# Editing a nanobody against a HEAT repeat protein

The target is a HEAT repeat domain-containing protein from Sphingomonadaceae, and the sequence used here may be a single domain of it. The binding site is largely helical, with some loop residues, and mixes exposed aromatic rings with charged side chains. The binder is a nanobody (VHH) of 112 residues.

Target sequence: MQAKEARYLTEEAPLREDLRRLGFSVKWVWDFVNAKENYYVSAVPTLINHLKRPYSDEIREGIARALAIKEARGVAGTAILAVLEEDGLSDQLRWALANTLTTVADRSNKDEIKKLLRVETNKQVADRLNRALKTAVKP

Starting nanobody: EVQLVESGGGLVQAGGSLRLSCVASGITIENYYMAWYRQPPGNERDWVATIRFGFTHYADSVKGRFTVSRDNAKNTLYLQMNSLEPEDTATYYCWDDYNEIWGQGTLVTVSS

Structure prediction before any mutation:
């Protein structure tokens, strides 16, 4: 428990420092998950930038879940889809990424979502990608 | 088959404490985003607390009074509720967002 916590604190330090410079004093990115909406909208570009970095799945899942806000629609979808193309992601991380797309996907993401659906074998992830496709095509 | 079974609810006086349990089968809760929700009588379900990887987060209304935890060996999620108020009266549910599974709920009644 304590060794795991120390590892996460060390690994997440670059994200935490970037967030601090924007005025956000959080111990972990997970502090944004289920927080009051809209207070961290200005952090969305930073979260997108860090989502692309080779953090552990635990930290990437937190970033993905933090990005599941309506203000990230049309902004976060491309980065989320790029991460979903990576090999070796856990089912939970893939689910969280697909779930975030249900909030943030737009029309420009439609074809890549369809491509991912053709090869997806996990039923829960496929369900979220299908919901994301419906979101993507909405006006 | 995934099942979540809550227990530990009951009648308690304001200022009292209760510990709720959610026993899971069909999943290993350590690997999942687990949450507590509550539904006050005649109202919608409100989020209470979440736990993932040891990260915990709480609704403002319960922060400092409630603690979510888990025992991985028993595959059980807990909600320790202290300093209970009449406004905490609700049916409490545990939740798994990946499988979209609710438990049956356990009723907590806080009398003044």

Residues are numbered sequentially along each chain, without an antibody numbering scheme. Every structure here, and every gain, loss or lack of change, is a computed estimate rather than a measurement.

In the starting model, the nanobody's CDR2 gathers around the target's W30, reaching Y8, W28, E58 and E61 as well. CDR1 meets the target's W30, V33, N34, R65 and Q92, while framework residue W47 rests against N34. CDR3 lies along the target's Q92, W95 and Q124 and pairs acidic side chains with its R65, R128 and R131. Each step edits the best design so far and is compared with it.

## Step 1: R52L + Y98M

The nanobody's R52, in CDR2, lies against the target's W30 and forms a salt bridge with E61. Its Y98, in CDR3, rests on the target's Q92, W95 and Q124 and hydrogen-bonds to N122.

Predicted binding is much weaker with leucine and methionine in their places, and both edits are dropped. The model cannot place this variant reliably. Losing a charge pair and an aromatic ring are both plausible causes, but this step cannot separate them.

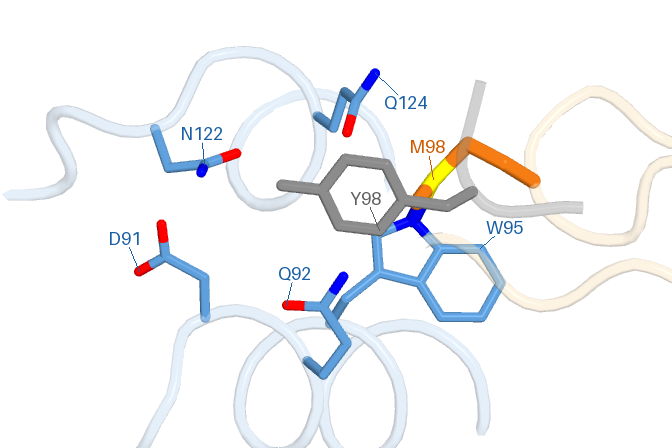
Y98M is shown with the old side chain in gray, the new one in orange and the target's D91, Q92, W95, N122 and Q124 in blue. Each close-up shows one of several predicted models, with close polar atoms joined by dashes; the text counts only contacts that most of the models share.

## Step 2: N31S + Y32H

Both positions are in CDR1. The nanobody's N31 only grazes the target's Q92, while Y32 sits against it.

The pair is predicted to be very harmful, so the starting design stays. No dependable binding arrangement emerges. The smaller, more polar histidine may cover Q92 less well than tyrosine, though the serine could share the blame.

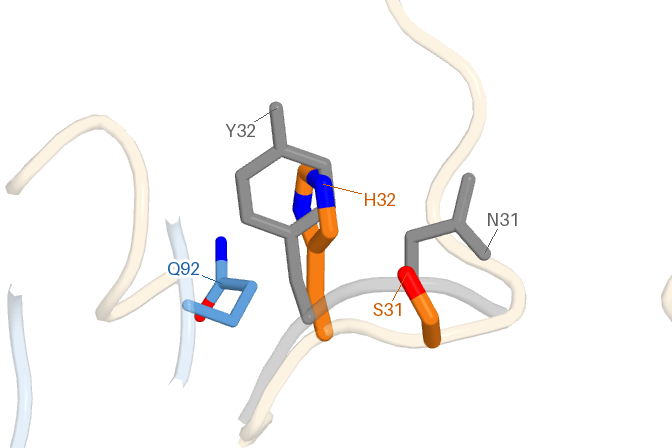
N31S and Y32H are shown near the target's Q92, with the variant laid onto the earlier design's pose.

## Step 3: N31D

Here the nanobody's N31, with its marginal contact to the target's Q92, changes alone to an acid of nearly the same shape.

This edit is expected to enhance affinity, and it becomes part of the best design so far. D31 makes a hydrogen bond to the target's Q92 that involves the backbone. A small adjustment of the loop may be responsible, since the contacts show no partner for the new charge.

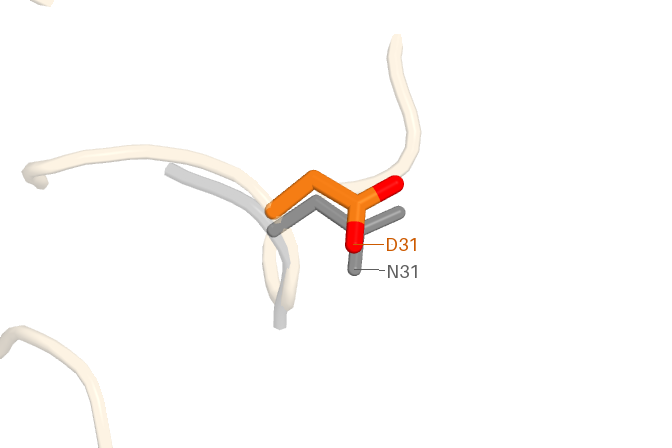
N31D is shown in close-up, with no target residue near enough to be drawn.

## Step 4: H57R

In the current model, H57 of CDR2 leans on the target's W30 and hydrogen-bonds to its backbone.

With arginine, the modelled interaction gets weaker, and histidine is kept. R57 contacts the target's N34 and A35 instead, and the nanobody's W47 loses its contact with N34. The longer side chain seems to give up a well-placed hydrogen bond while intruding on a neighbor's partner.

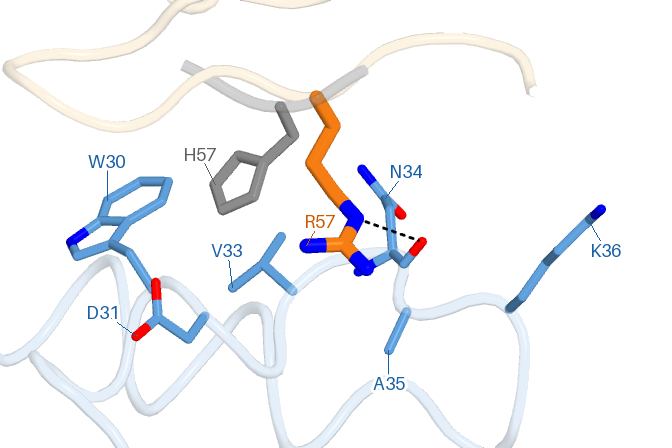
H57R is shown among the target's W30, D31, V33, N34, A35 and K36.

## Step 5: Y32E + Y33W

In CDR1, Y32 covers the target's Q92. Next to it, Y33 touches the target's W30 and R65 and hydrogen-bonds to N34.

Together these edits are expected to reduce affinity sharply, and neither is retained. The variant has no trustworthy docked position. Glutamate replaces a ring with a charge, and tryptophan may be too bulky for its space, so either could be at fault.

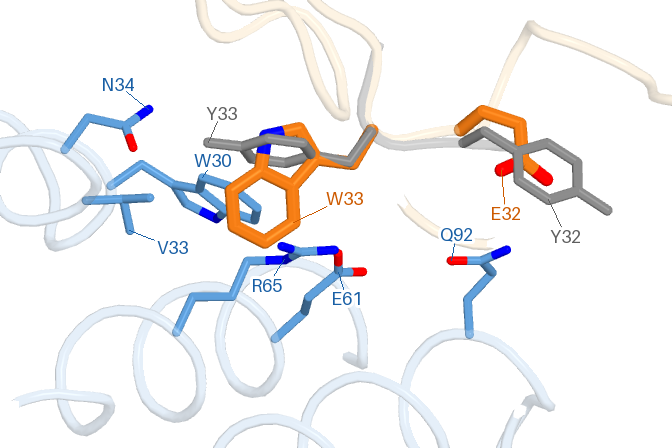
Y32E and Y33W are laid onto the earlier design's pose, near the target's W30, V33, N34, E61, R65 and Q92.

## Step 6: D97E

The nanobody's D97, in CDR3, forms a salt bridge with the target's R65, touches W95 and has a backbone hydrogen bond with R128. Glutamate offers the same charge on a longer side chain.

Predicted binding is stronger, and D97E joins N31D in the best design so far. E97 keeps the target's R65 and W95 as partners, although the bond to R128 is gone. No new partner accounts for the gain, but the extra methylene may allow better salt-bridge geometry.

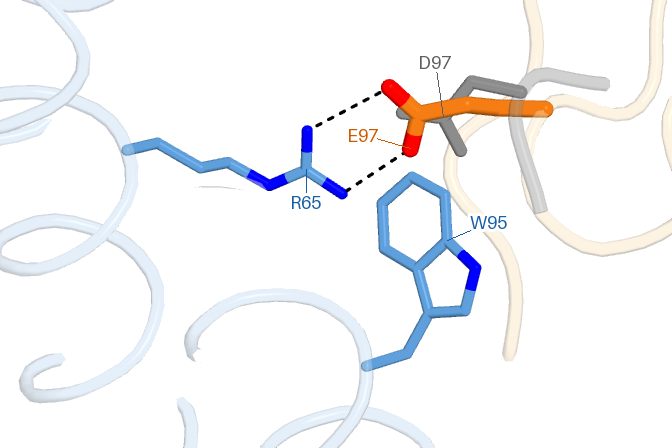
D97E is shown beside the target's R65 and W95.

## Step 7: E100Y

E100 of CDR3 forms salt bridges with the target's R128 and R131, but also sits near the like charge of D127.

Tyrosine is predicted to be very harmful and is discarded. The nanobody binds in a different orientation in the model, and Y100 has no lasting contact with the target. The attraction to the arginines apparently outweighs any repulsion from D127 and helps hold the nanobody in position.

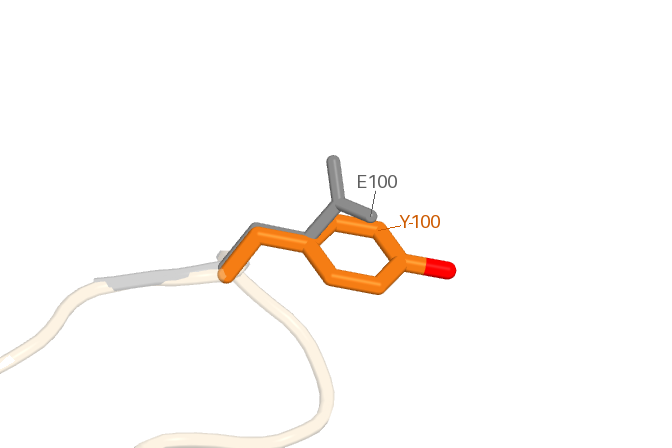
E100Y is shown with the old binder laid onto the new pose and no target residue near enough to be drawn.

## Step 8: F53I

The ring of F53, in CDR2, lies against the target's W30, E58 and E61.

The modelled interaction gets weaker with isoleucine, so phenylalanine stays. I53 touches the target's Y8, W28, W30 and E58, but no longer E61. The nanobody's H57 also loses its packing against the target's W30, and its T50 loses a hydrogen bond to the target's N34. A branched side chain probably seats the loop differently from a flat ring, and the new contacts do not make up for it.

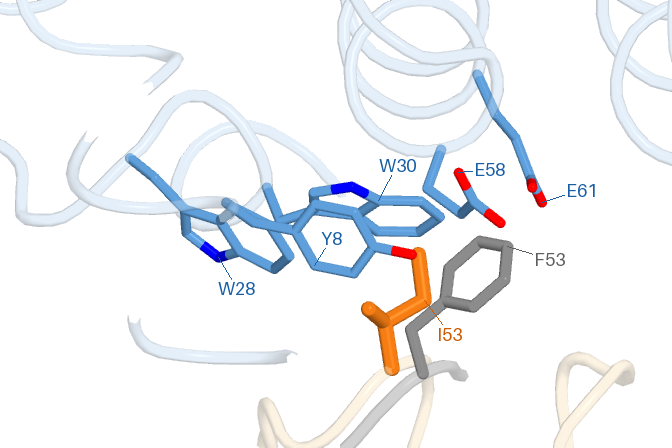
F53I is shown with the target's Y8, W28, W30, E58 and E61.

## Step 9: Y98I

This step changes only the nanobody's Y98, which spans the target's Q92, W95 and Q124 and hydrogen-bonds to N122.

Predicted binding is far weaker, and the edit is set aside. The model finds no convincing placement for the variant. Hydrophobicity alone appears insufficient here, so the missing feature could be the ring, the hydroxyl or both.

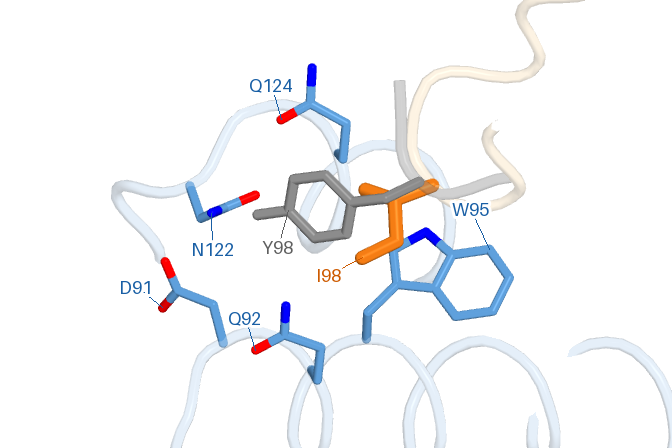
Y98I is shown with the target's D91, Q92, W95, N122 and Q124.

## Step 10: G54L + Y98F

G54, in CDR2, has no persistent contact with the target. In CDR3, Y98 lies on the target's Q92, W95 and Q124, and phenylalanine removes the hydroxyl available for its bond to N122.

The combination is predicted to be helpful, and both edits enter the best design so far. L54 reaches the target's M1, K4, E5 and Y8. F98 loses the hydrogen bond but keeps the other contacts and adds the target's D91.

Leucine plausibly fills unused space, since even charged residues such as lysine and glutamate have hydrocarbon stems to lean on. The gain cannot be assigned to either edit alone, but the hydroxyl at position 98 looks dispensable.

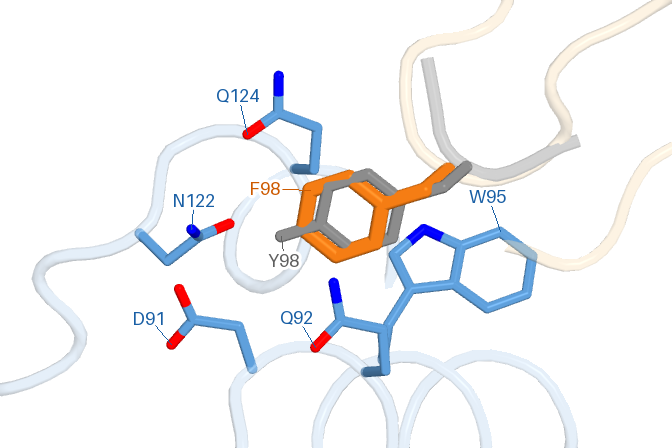
Y98F is shown with the target's D91, Q92, W95, N122 and Q124.

## Step 11: D31L + F98W

The nanobody's D31 now only brushes the target's Q92, while F98 covers the target's D91, Q92, W95 and Q124.

This pair is predicted to be harmless but brings no clear gain, so it is not adopted. L31 remains peripheral, and W98 keeps the same partners while also touching the target's N122. Position 98 seems to accept a larger ring, although opposing effects of the two edits could be cancelling.

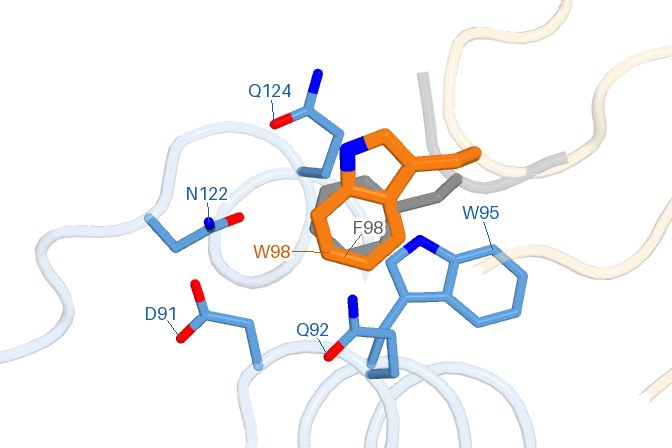
F98W is shown with the target's D91, Q92, W95, N122 and Q124.

## Step 12: F55Q

F55 of CDR2 nestles against an aromatic cluster formed by the target's Y8, W28 and W30.

Glutamine is expected to reduce affinity and is not carried forward. Q55 still touches both tryptophans but loses Y8. The nanobody's L54 also leaves the target's M1, and its H57 loses the hydrogen bond to the backbone of W30. A flexible, polar side chain is probably a poorer match for these rings.

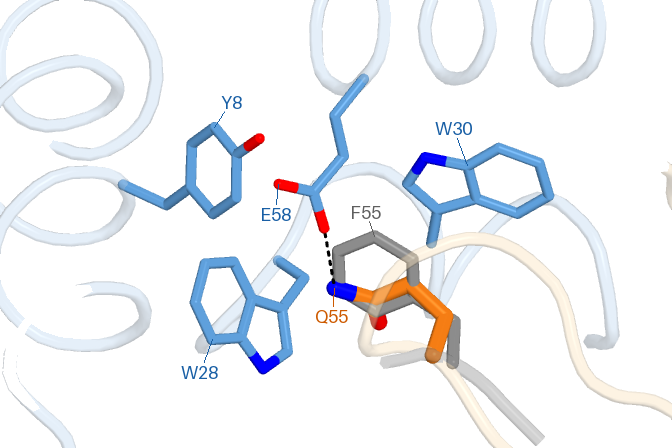
F55Q is shown with the target's Y8, W28, W30 and E58.

## Step 13: F55G

Glycine removes the whole side chain of the nanobody's F55, which contacts the target's Y8, W28 and W30.

The modelled interaction gets much weaker, and F55 remains. G55 hardly reaches the target's W28, and the neighboring L54 loses the target's M1 and K4. A new salt bridge between the nanobody's E30 and the target's K4 does not compensate. The order of phenylalanine, glutamine and glycine suggests that covering this cluster matters, though glycine may also loosen the loop.

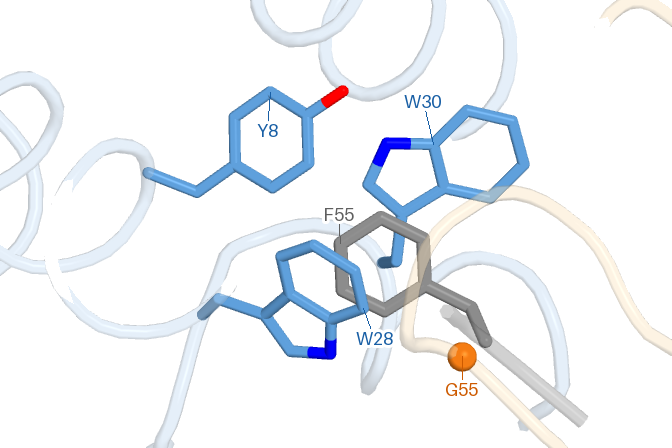
F55G is shown with the target's Y8, W28 and W30.

## Step 14: Y33F

At this stage, Y33 of CDR1 hydrogen-bonds to the target's N34 and rests against R65.

Predicted binding is essentially unchanged without the hydroxyl, and the best design so far keeps tyrosine. F33 contacts the target's W30 and R65, while the nanobody's L54 loses the target's M1. The hydrogen bond seems either to be worth little or to be offset by the ring's contact with W30.

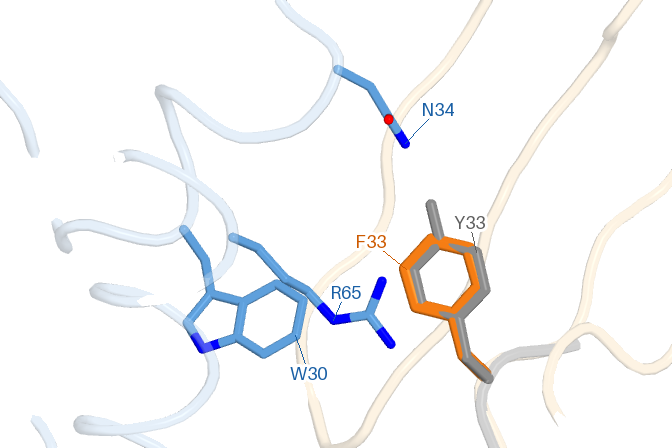
Y33F is shown with the target's W30, N34 and R65.

## Step 15: L54P

The nanobody's L54 extends from CDR2 to the target's M1, K4, E5 and Y8.

Proline is predicted to be harmful, so leucine stays. P54 touches only the target's Y8 and W28. The nanobody's F53 leaves the target's W30, E58 and E61 for K4, which also gains a salt bridge with the nanobody's E30. Proline's constrained backbone probably reshapes the loop, so the cost may go beyond losing leucine's own contacts.

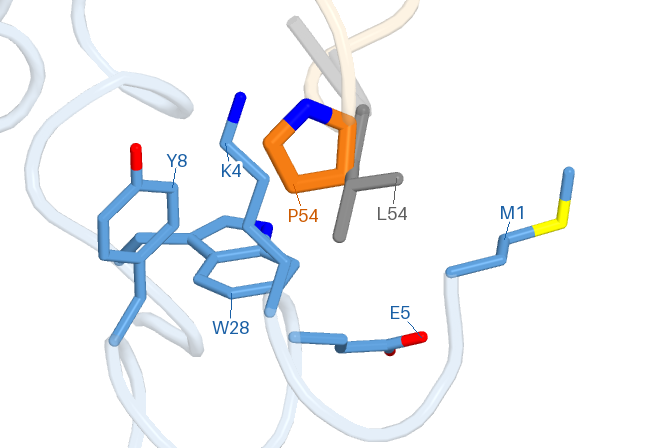
L54P is shown with the target's M1, K4, E5, Y8 and W28.

## Step 16: Y33D

Aspartate replaces the nanobody's Y33, which lies against the target's R65 and hydrogen-bonds to N34.

This edit is expected to reduce affinity greatly and is left out. The model yields no reliable complex. Although an acid might seem suited to the target's R65, aspartate is short and could be repelled by the nearby E61. Since phenylalanine is tolerated, the lost ring is a likely cause.

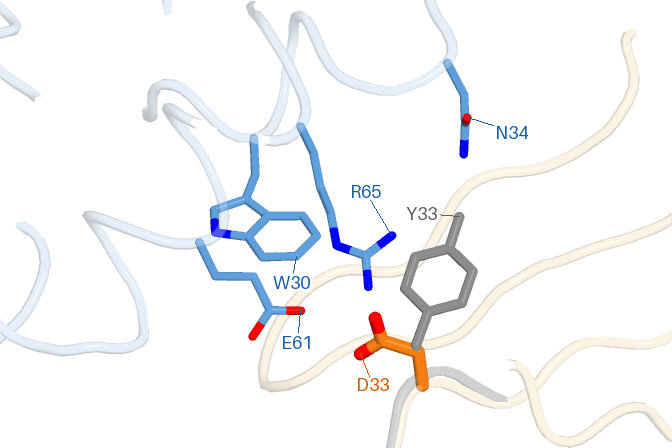
Y33D is laid onto the earlier design's pose, near the target's W30, N34, E61 and R65.

## The final design

The best design overall comes from step 10 and carries N31D + G54L + D97E + Y98F. Its predicted binding is much stronger than that of the starting nanobody, and its interface is modelled with confidence.

Final nanobody: EVQLVESGGGLVQAGGSLRLSCVASGITIEDYYMAWYRQPPGNERDWVATIRFLFTHYADSVKGRFTVSRDNAKNTLYLQMNSLEPEDTATYYCWDEFNEIWGQGTLVTVSS

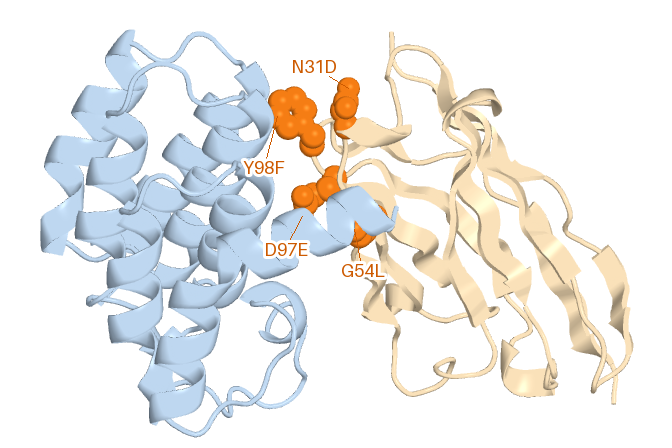
The whole final complex is shown with the target in pale blue, the binder in pale orange and the side chains that differ from the start as orange spheres.

## What this target wants from a binder

Around the target's W30, the predictions favor a closely fitted CDR2. That means phenylalanine at nanobody positions 53 and 55, histidine at 57, and leucine at 54 reaching toward the target's N-terminus. The nanobody's R52 pairs with the target's E61, though it is never edited alone.

In CDR3, they favor an aromatic ring at position 98 against the target's W95, with glutamates on either side: E97 for the target's R65, and E100 for its R128 and R131. In CDR1, tyrosine or phenylalanine suits position 33, and aspartate is preferred to asparagine at the peripheral position 31. Y32 is prudent to keep, as both paired edits that remove it fare poorly.

The predictions argue against replacing the rings at nanobody positions 33, 53, 55 and 98 with small, polar or branched side chains. They also disfavor proline at 54, arginine at 57 and giving up the acid at 100. Across this interface, well-seated rings and paired charges appear to matter more than the tyrosine hydroxyls at positions 33 and 98.